Editing a minibinder against a C-deglycosylation enzyme beta subunit

The target is the beta subunit of a C-deglycosylation enzyme from Bacillota, possibly just one domain of it: MTFVMKLPFVDTVVDNSLVNTLVNGKKLGYEFQIRLSYYRGHYLSCIEELTIVVDGEEVKANDINFCLNGKEFTMGQIPYLISEFWNCNEAATIKVYLPGGLEDGEHNIDVTLLLRNAYMYIPGNTEKHNYAVLDSCGSKTLTLRNEERRED

The starting binder has 65 residues: QSLKEKIEKFLKFVDSIQPEFDIDKKSLKKILKNFKNPSQFDRFYFFFLFDLLNSLLYLIKRRKR

Modelled complex:
């Protein structure tokens, strides 16, 4: 058991960020932005959990690319990214593969995002990952924007 | 000052800041039972206060914008 801190200073899910990705007129998926709800940044390897639920359906990890600092990472890479820093002032882009994209209208996005605070050790009954955890979870209903695609 | 006295004072402090923060006191009380001595508590308390202060400063900056 560890201490979980929840500091809701900003919305995790970024307003007006939901768009479909179009390539040659075809919808290949969609994307939206998330940010840390904290006063400082974290290395990506500190992410203990990142789970995306859209309209009640969990998005498979294999369909997610995490985009930050001009780079795209698979969810499987995240635990090993000890040198990729996520600045608390910068949003990351979640790109989701979905042939046909999302339908027009509103979509509910639920993000589970938990990060290890490596400087805040909690005495406990296990040696592994015994640190305080930042709870940066968030939920928001976003209206799909009718733009062709976001620039990178 | 005993570990028990430090923890009791800390929990009262947490009550005084609750309107601005969503702190789960039940979870907090559980982890505080794992502390063996005042030095472990003092280290935790230092980082807790550090995070709290910086979080308040960050929130104030965002409100002014």
């Amino acid at each position: 058991m560890t201490f979980v801190m929840k500091l809701p200073f900003v919305d995790t899910v970024v307003d007006n960020s939901l768009v479909n990705t179009l390539v040659n007129g075809k919808k290949l998926g969609y994307e939206f932005q998330i940010r840390l709800s904290y006063y400082r940044g974290h290395y990506l390897s500190c992410i203990e959990e990142l789970t995306i639920v859209v309209d009640g359906e969990e998005v498979k990890a294999n369909d997610i690319n995490f985009c930050l600092n001009g780079k795209e990472f698979t969810m499987g890479q995240i635990p090993y990214l000890i040198s990729e820093f996520w600045n608390c002032n910068e949003a990351a882009t979640i790109k989701v593969y979905l042939p046909g994209g999302l339908e027009d209208g509103e979509h509910n996005i639920d993000v589970t995002l938990l990060l290890r605070n490596a400087y805040m050790y909690i005495p406990g009954n296990t040696e592994k990952h015994n640190y305080a955890v930042l709870d940066s979870c968030g939920s928001k209903t976003l209206t799909l924007r009718n733009e062709e695609r976001r620039e990178d | 000052q005993s570990l028990k006295e430090k923890i009791e004072k800390f929990l009262k402090f947490v009550d005084s800041i609750q309107p601005e923060f969503d702190i789960d006191k039940k979870s907090l009380k559980k982890i505080l039972k794992n502390f063996k001595n005042p030095s472990q508590f003092d280290r935790f308390y230092f980082f807790f206060l550090f995070d709290l202060l910086n979080s308040l400063l960050y929130l104030i900056k965002r409100r002014k914008r």

The site takes in the target's N-terminal stretch, M1 to V10, with a strand at F3 to M5. Around it are loops carrying R35, Y38 to R40, C88, N89 and Y119 to G124. The binder meets this largely hydrophobic surface with helices 2 and 3 and adjoining loops.

None of these binders has been made or tested, so all structures and binding effects are predictions. Each variant is compared with the parent, meaning the best design so far.

1. Q40F and Y58L both alter helix 3, where Q40 touches the target's P123 and Y58 lies against its F9, Y38 and Y39. The variant ranks worse and cannot be placed reliably. Leucine may be too small for that aromatic cluster, though the two edits cannot be separated.

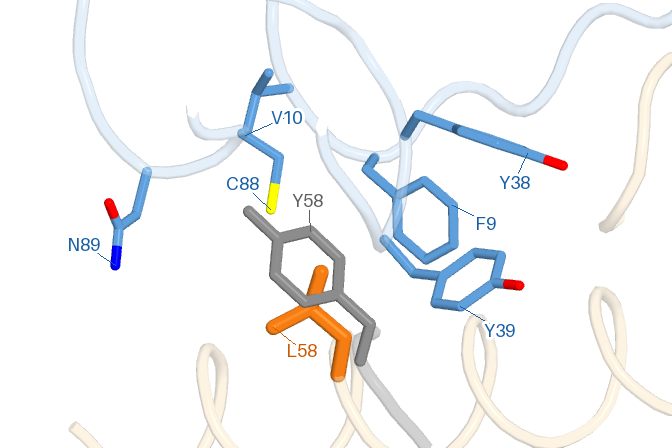
Y58L near target F9, Y38 and Y39, with the old side chain gray, the new one orange and target residues blue. These views use one predicted model apiece and draw its polar contacts as dashes; the description keeps to bonds found in a majority of the models.

2. This variant combines D22E, Q40L and F48M. Binder D22 grazes the target's K6, Q40 meets P123, and F48 rests on F3, M5 and M120. The combination is predicted to be harmful, and its binding mode is uncertain. Flexible methionine may be a poor substitute for a flat ring.

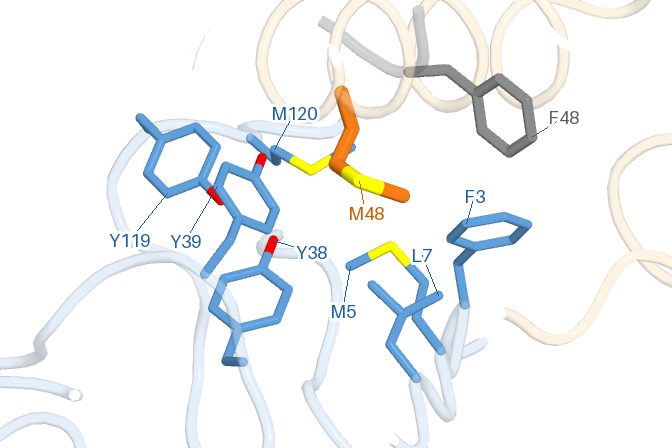
F48M with target F3, M5 and M120.

3. Next come I23V, D51E and L59Y. Binder I23 has no steady contact, D51 hydrogen-bonds to the target's Y38, Y39 and Y119, and L59 touches F9. The modelled interface improves, making this the parent. V23 reaches target F3, Y59 stays on F9, and the longer E51 keeps the Y38 and Y39 bonds while touching M5 and M120. Binder D22 and D24 gain backbone hydrogen bonds to target K6 and V4. This strand-like pairing plausibly outweighs binder N34's lost bond to P123.

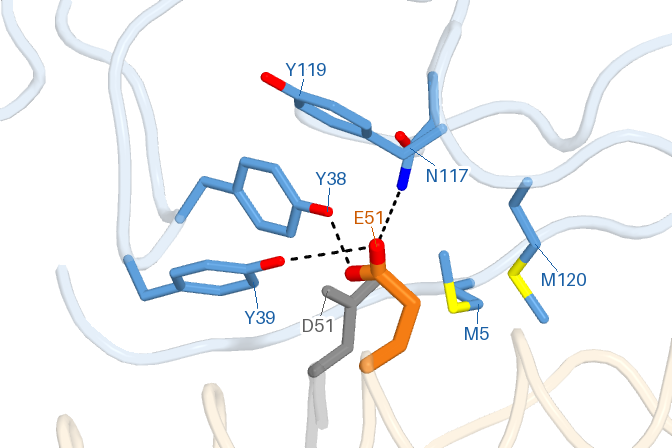
D51E among target M5, Y38, Y39, Y119 and M120.

4. Q40E, N54G and S55A replace residues touching, respectively, the target's P123, its Y39, and its L7 and F9. This set ranks worse. E40 still meets P123, but G54 hardly reaches Y39 and A55 retains only L7. Binder S27 also loses a hydrogen bond to the target's V4 backbone. No single cause stands out.

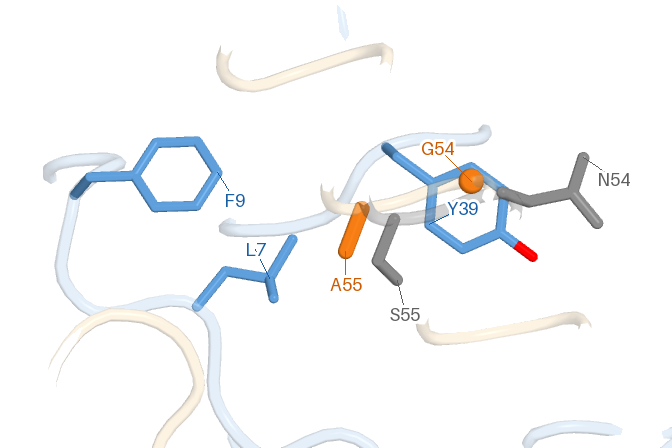
S55A and N54G beside target L7, F9 and Y39.

5. The edits are S27H, E51I and N54A. Binder S27 touches the target's M1 and F3 and bonds to V4, E51 bonds to Y38 and Y39, and N54 leans on Y39. They are predicted to be very damaging, leaving no dependable model of the complex. Isoleucine cannot accept hydrogen bonds from tyrosine hydroxyls, which may contribute.

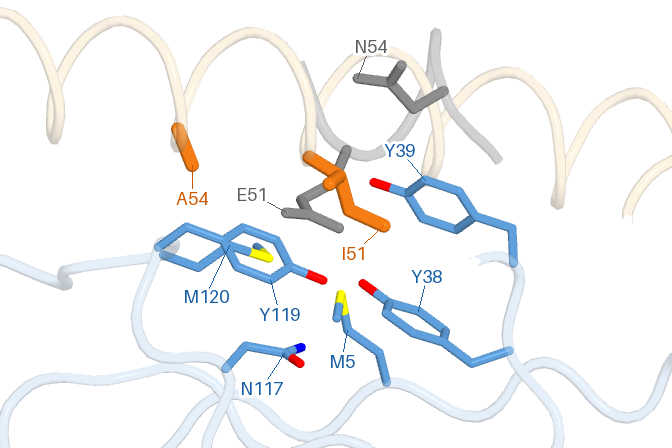
E51I and N54A near target Y38, Y39 and Y119.

6. V23A shortens a loop residue resting on the target's F3, and S55D changes a helix 3 residue facing L7 and F9. The variant ranks far worse, with no reliable placement. Both less cover for F3 and a carboxylate against hydrophobic side chains could be costly.

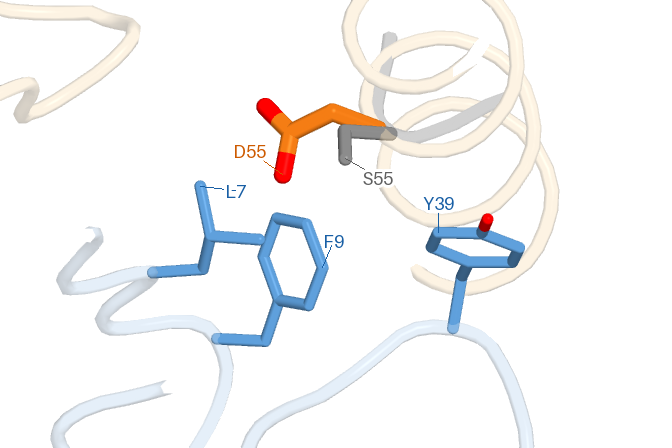
S55D, laid onto the parent's pose, with target L7, F9 and Y39.

7. E20Y, D22A and N54G come together. Binder E20 has no consistent partner, D22 touches and pairs with the target's K6, and N54 contacts Y39. The set is predicted to be helpful and is carried forward. A22 keeps the backbone bond, which needs no particular side chain, and adds target P8. Y20 skims L7, P8 and F9, while G54 only brushes Y39. Since N54G also appears in variant 4, the less polar loop is the likelier source of the gain.

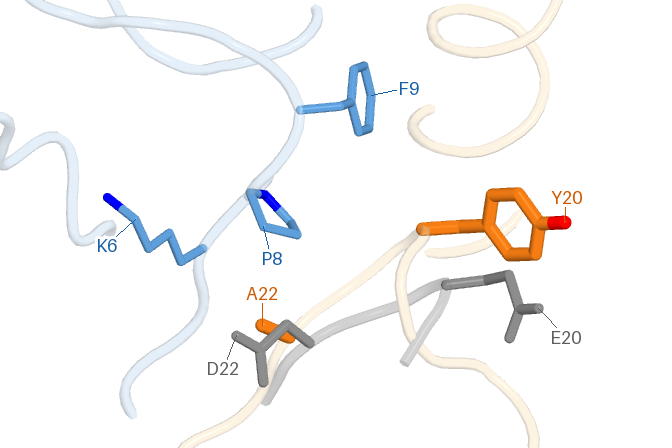
D22A and E20Y alongside target K6, P8 and F9.

8. A22I and F48W enlarge two binder residues, one against the target's K6 and P8, the other against F3 and M120. The modelled interface deteriorates sharply, and the binder's position becomes uncertain. Crowding at either spot is a reasonable guess.

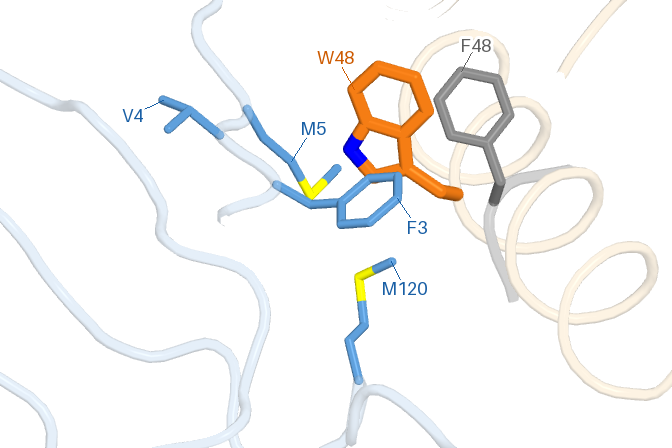
F48W near target F3, M5 and M120.

9. Q40F is now paired with R43E. In the parent, Q40 only skims the target's P123 and G124, and R43 touches P123. This variant ranks far better and becomes the parent. F40 settles against P123 and G124, E43 keeps the P123 contact, and binder E51 picks up target Y119. Aromatic rings often stack well on proline, a likely benefit here. That casts suspicion on Y58L in variant 1, although the background differs and R43E may share the credit.

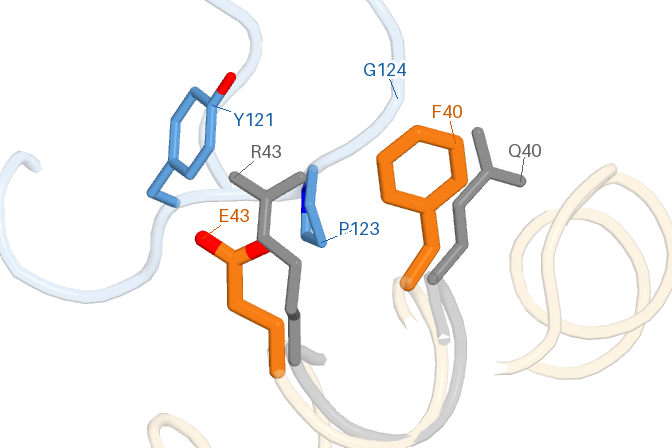
Q40F and R43E by target Y121, P123 and G124.

10. F48Y, E51V and Y59M all fall in helix 3. Binder F48 touches the target's M120, and Y59 its F9. E51 bonds to Y38 and Y39 and now forms a salt bridge with target R40. The edits are predicted to be damaging. Y48 shifts to F3, M59 stays on F9, and V51 merely touches Y38. Losing the glutamate's polar network is the most obvious explanation.

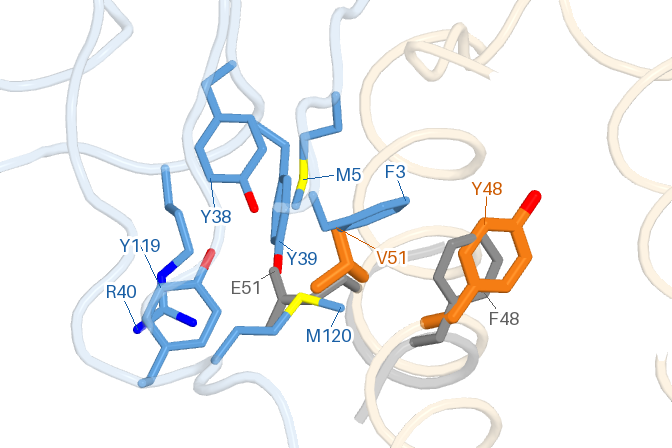
E51V and F48Y with target F3, Y38, Y39, R40 and M120.

11. This one carries L28M, F44Y and E51Y. Binder L28 sits on the target's F3, F44 spans F3, M120 and P123, and E51 engages Y38, Y39 and R40. It ranks far worse and yields no trustworthy complex. Tyrosine at 51 gives up the salt bridge, and at 44 it may bury a hydroxyl in nonpolar surroundings.

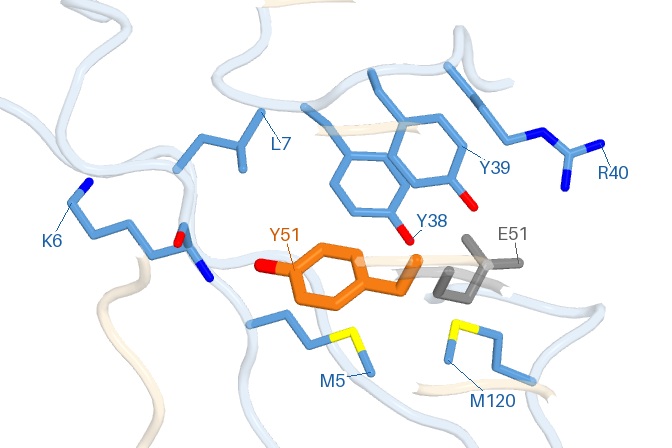
E51Y near target Y38, Y39 and R40.

12. V23A, F44L and F48N shrink binder residues that together cover the target's F3, M5, M120 and P123. The change is predicted to be severely harmful, and no convincing pose emerges. It probably hollows out the hydrophobic center of the interface.

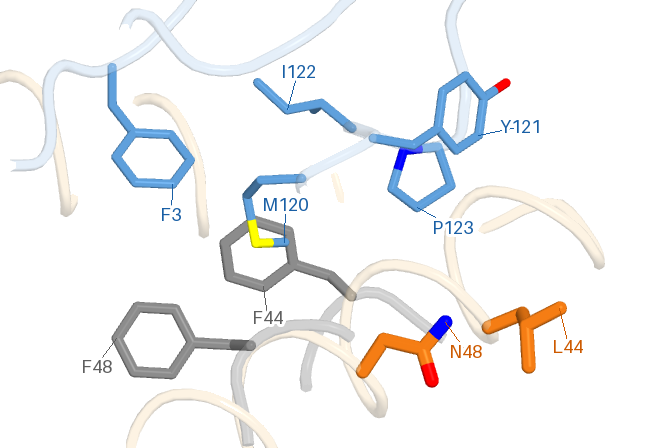
F44L and F48N, laid onto the parent's pose, near target F3, M120 and P123.

13. Here the edits are D24K, L28T and R62L. Binder D24 pairs with the target's V4 backbone, L28 touches F3, and R62 lies along F9 and V10, near the similarly charged R35. The modelled interface deteriorates badly. K24 keeps the pairing and T28 still meets F3, but L62 loses V10. Any relief from charge repulsion seems outweighed, perhaps by poorer hydrophobic packing at 28 and 62.

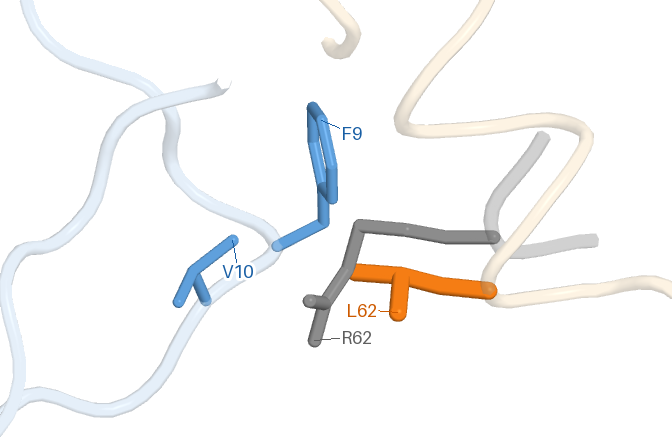
R62L beside target F9 and V10.

14. L28A, S55V and Y59G change residues touching the target's F3, L7 and F9, respectively. The result ranks far worse. A28 stays on F3 and V55 adds F9 and Y39, but G59 scarcely reaches the target, and binder Y58 loses F9 and V10. Removing two large side chains likely costs packing, and glycine may loosen the helix.

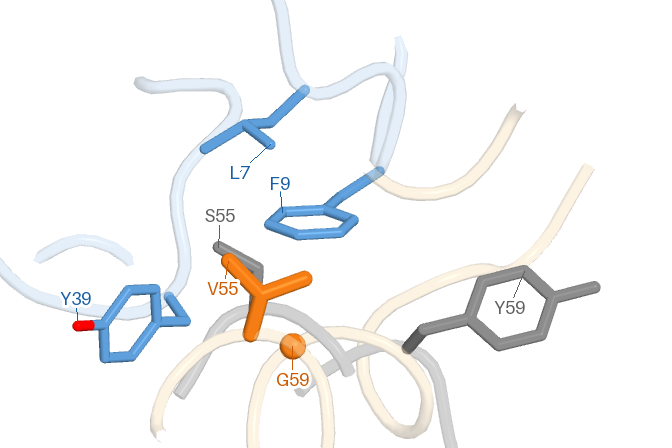
S55V and Y59G with target L7, F9 and Y39.

15. K30E reverses a charge that just grazes the target's M1, while S55A removes a hydroxyl next to L7. The pair is predicted to be advantageous and is kept. E30 and A55 retain the same partners, so contacts don't explain the gain. Alanine favors helices and may suit this nonpolar spot, though it does not rescue variant 4.

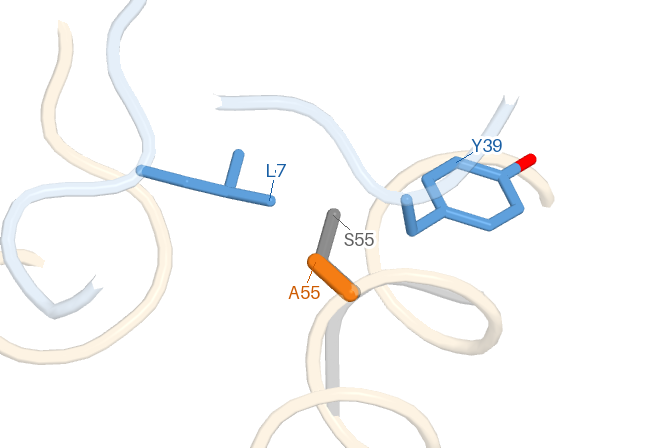
S55A next to target L7 and Y39.

16. V23F and F40I replace binder residues lying against the target's F3 and M5, and its P123 and G124, respectively. This variant ranks much worse. Both new residues keep those partners, so shape may be the issue: a ring could crowd the loop, and isoleucine offers proline no flat face.

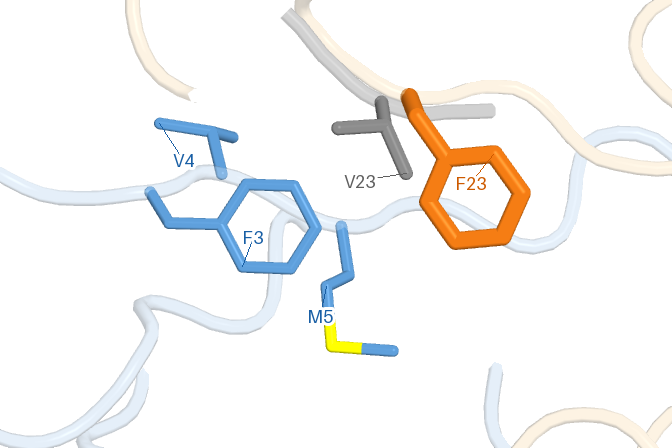
V23F against target F3, V4 and M5.

17. F44M is combined with R62L. Binder F44 bridges the target's F3, M120 and P123, and R62 touches F9 and V10. The edits are predicted to be very harmful. M44 only brushes target I122, L62 again loses V10, and binder F21 leaves L7. The ring at 44 appears to tie two target segments together, but R62L may also contribute.

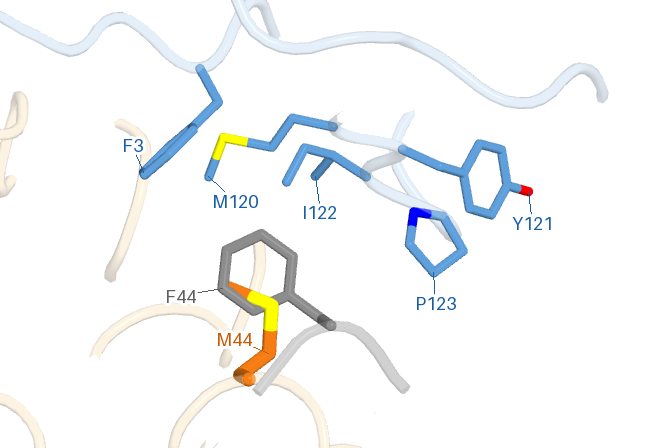
F44M among target F3, M120, I122 and P123.

18. L28I and E30N alter helix 2, where L28 rests on the target's F3 and E30 skims M1. The modelled interface deteriorates greatly. Both positions keep their partners, yet binder E51 loses its salt bridge to target R40, and F48 leaves M120. Isoleucine and asparagine both favor helices less than the residues they replace, so a shift in packing is possible.

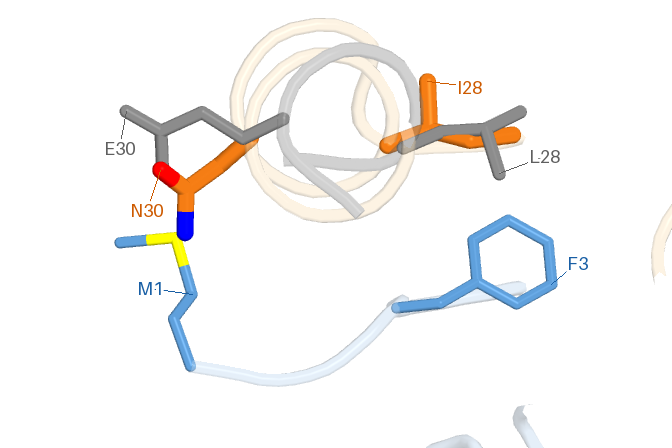
L28I and E30N near target M1 and F3.

The best design overall is variant 15, which ranks far better than the start and has a confidently predicted interface. It carries E20Y, D22A, I23V, K30E, Q40F, R43E, D51E, N54G, S55A and L59Y: QSLKEKIEKFLKFVDSIQPYFAVDKKSLKEILKNFKNPSFFDEFYFFFLFELLGALLYYIKRRKR

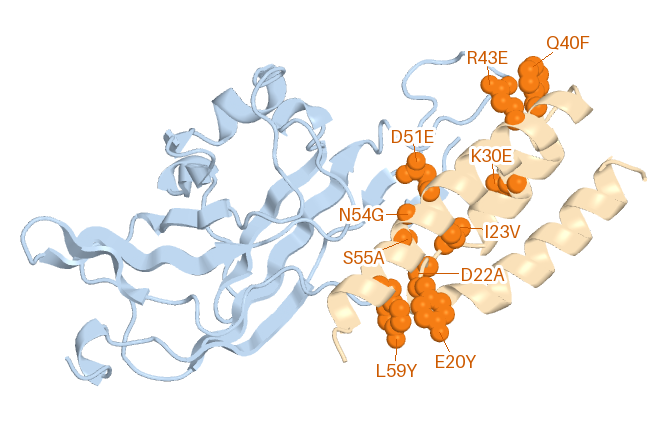
The final complex, target pale blue and binder pale orange, with side chains that differ from the start as orange spheres.

Since edits always come in groups, preferences at single positions are inferences. The predictions favor a binder loop whose backbone at 22 and 24 pairs with the target's K6 and V4, with alanine at 22 and valine at 23. Binder L28, I31, F44 and F48 cover the hydrophobic patch around target F3, M120 and I122, and phenylalanine at 40, accompanied by E43, lies over P123.

Further along helix 3, they favor glutamate at 51 for the target's Y38, Y39 and R40, and a small residue at 55 facing L7. Tyrosines at 58 and 59 meet target F9, and R62 reaches F9 and V10 despite the nearby R35.

The changes to avoid, on these predictions, are uncharged residues at 51, a charge at 55, extra bulk at 22 or 23, alanine at 23, and replacement of L28, F44 or F48, even by close chemical relatives.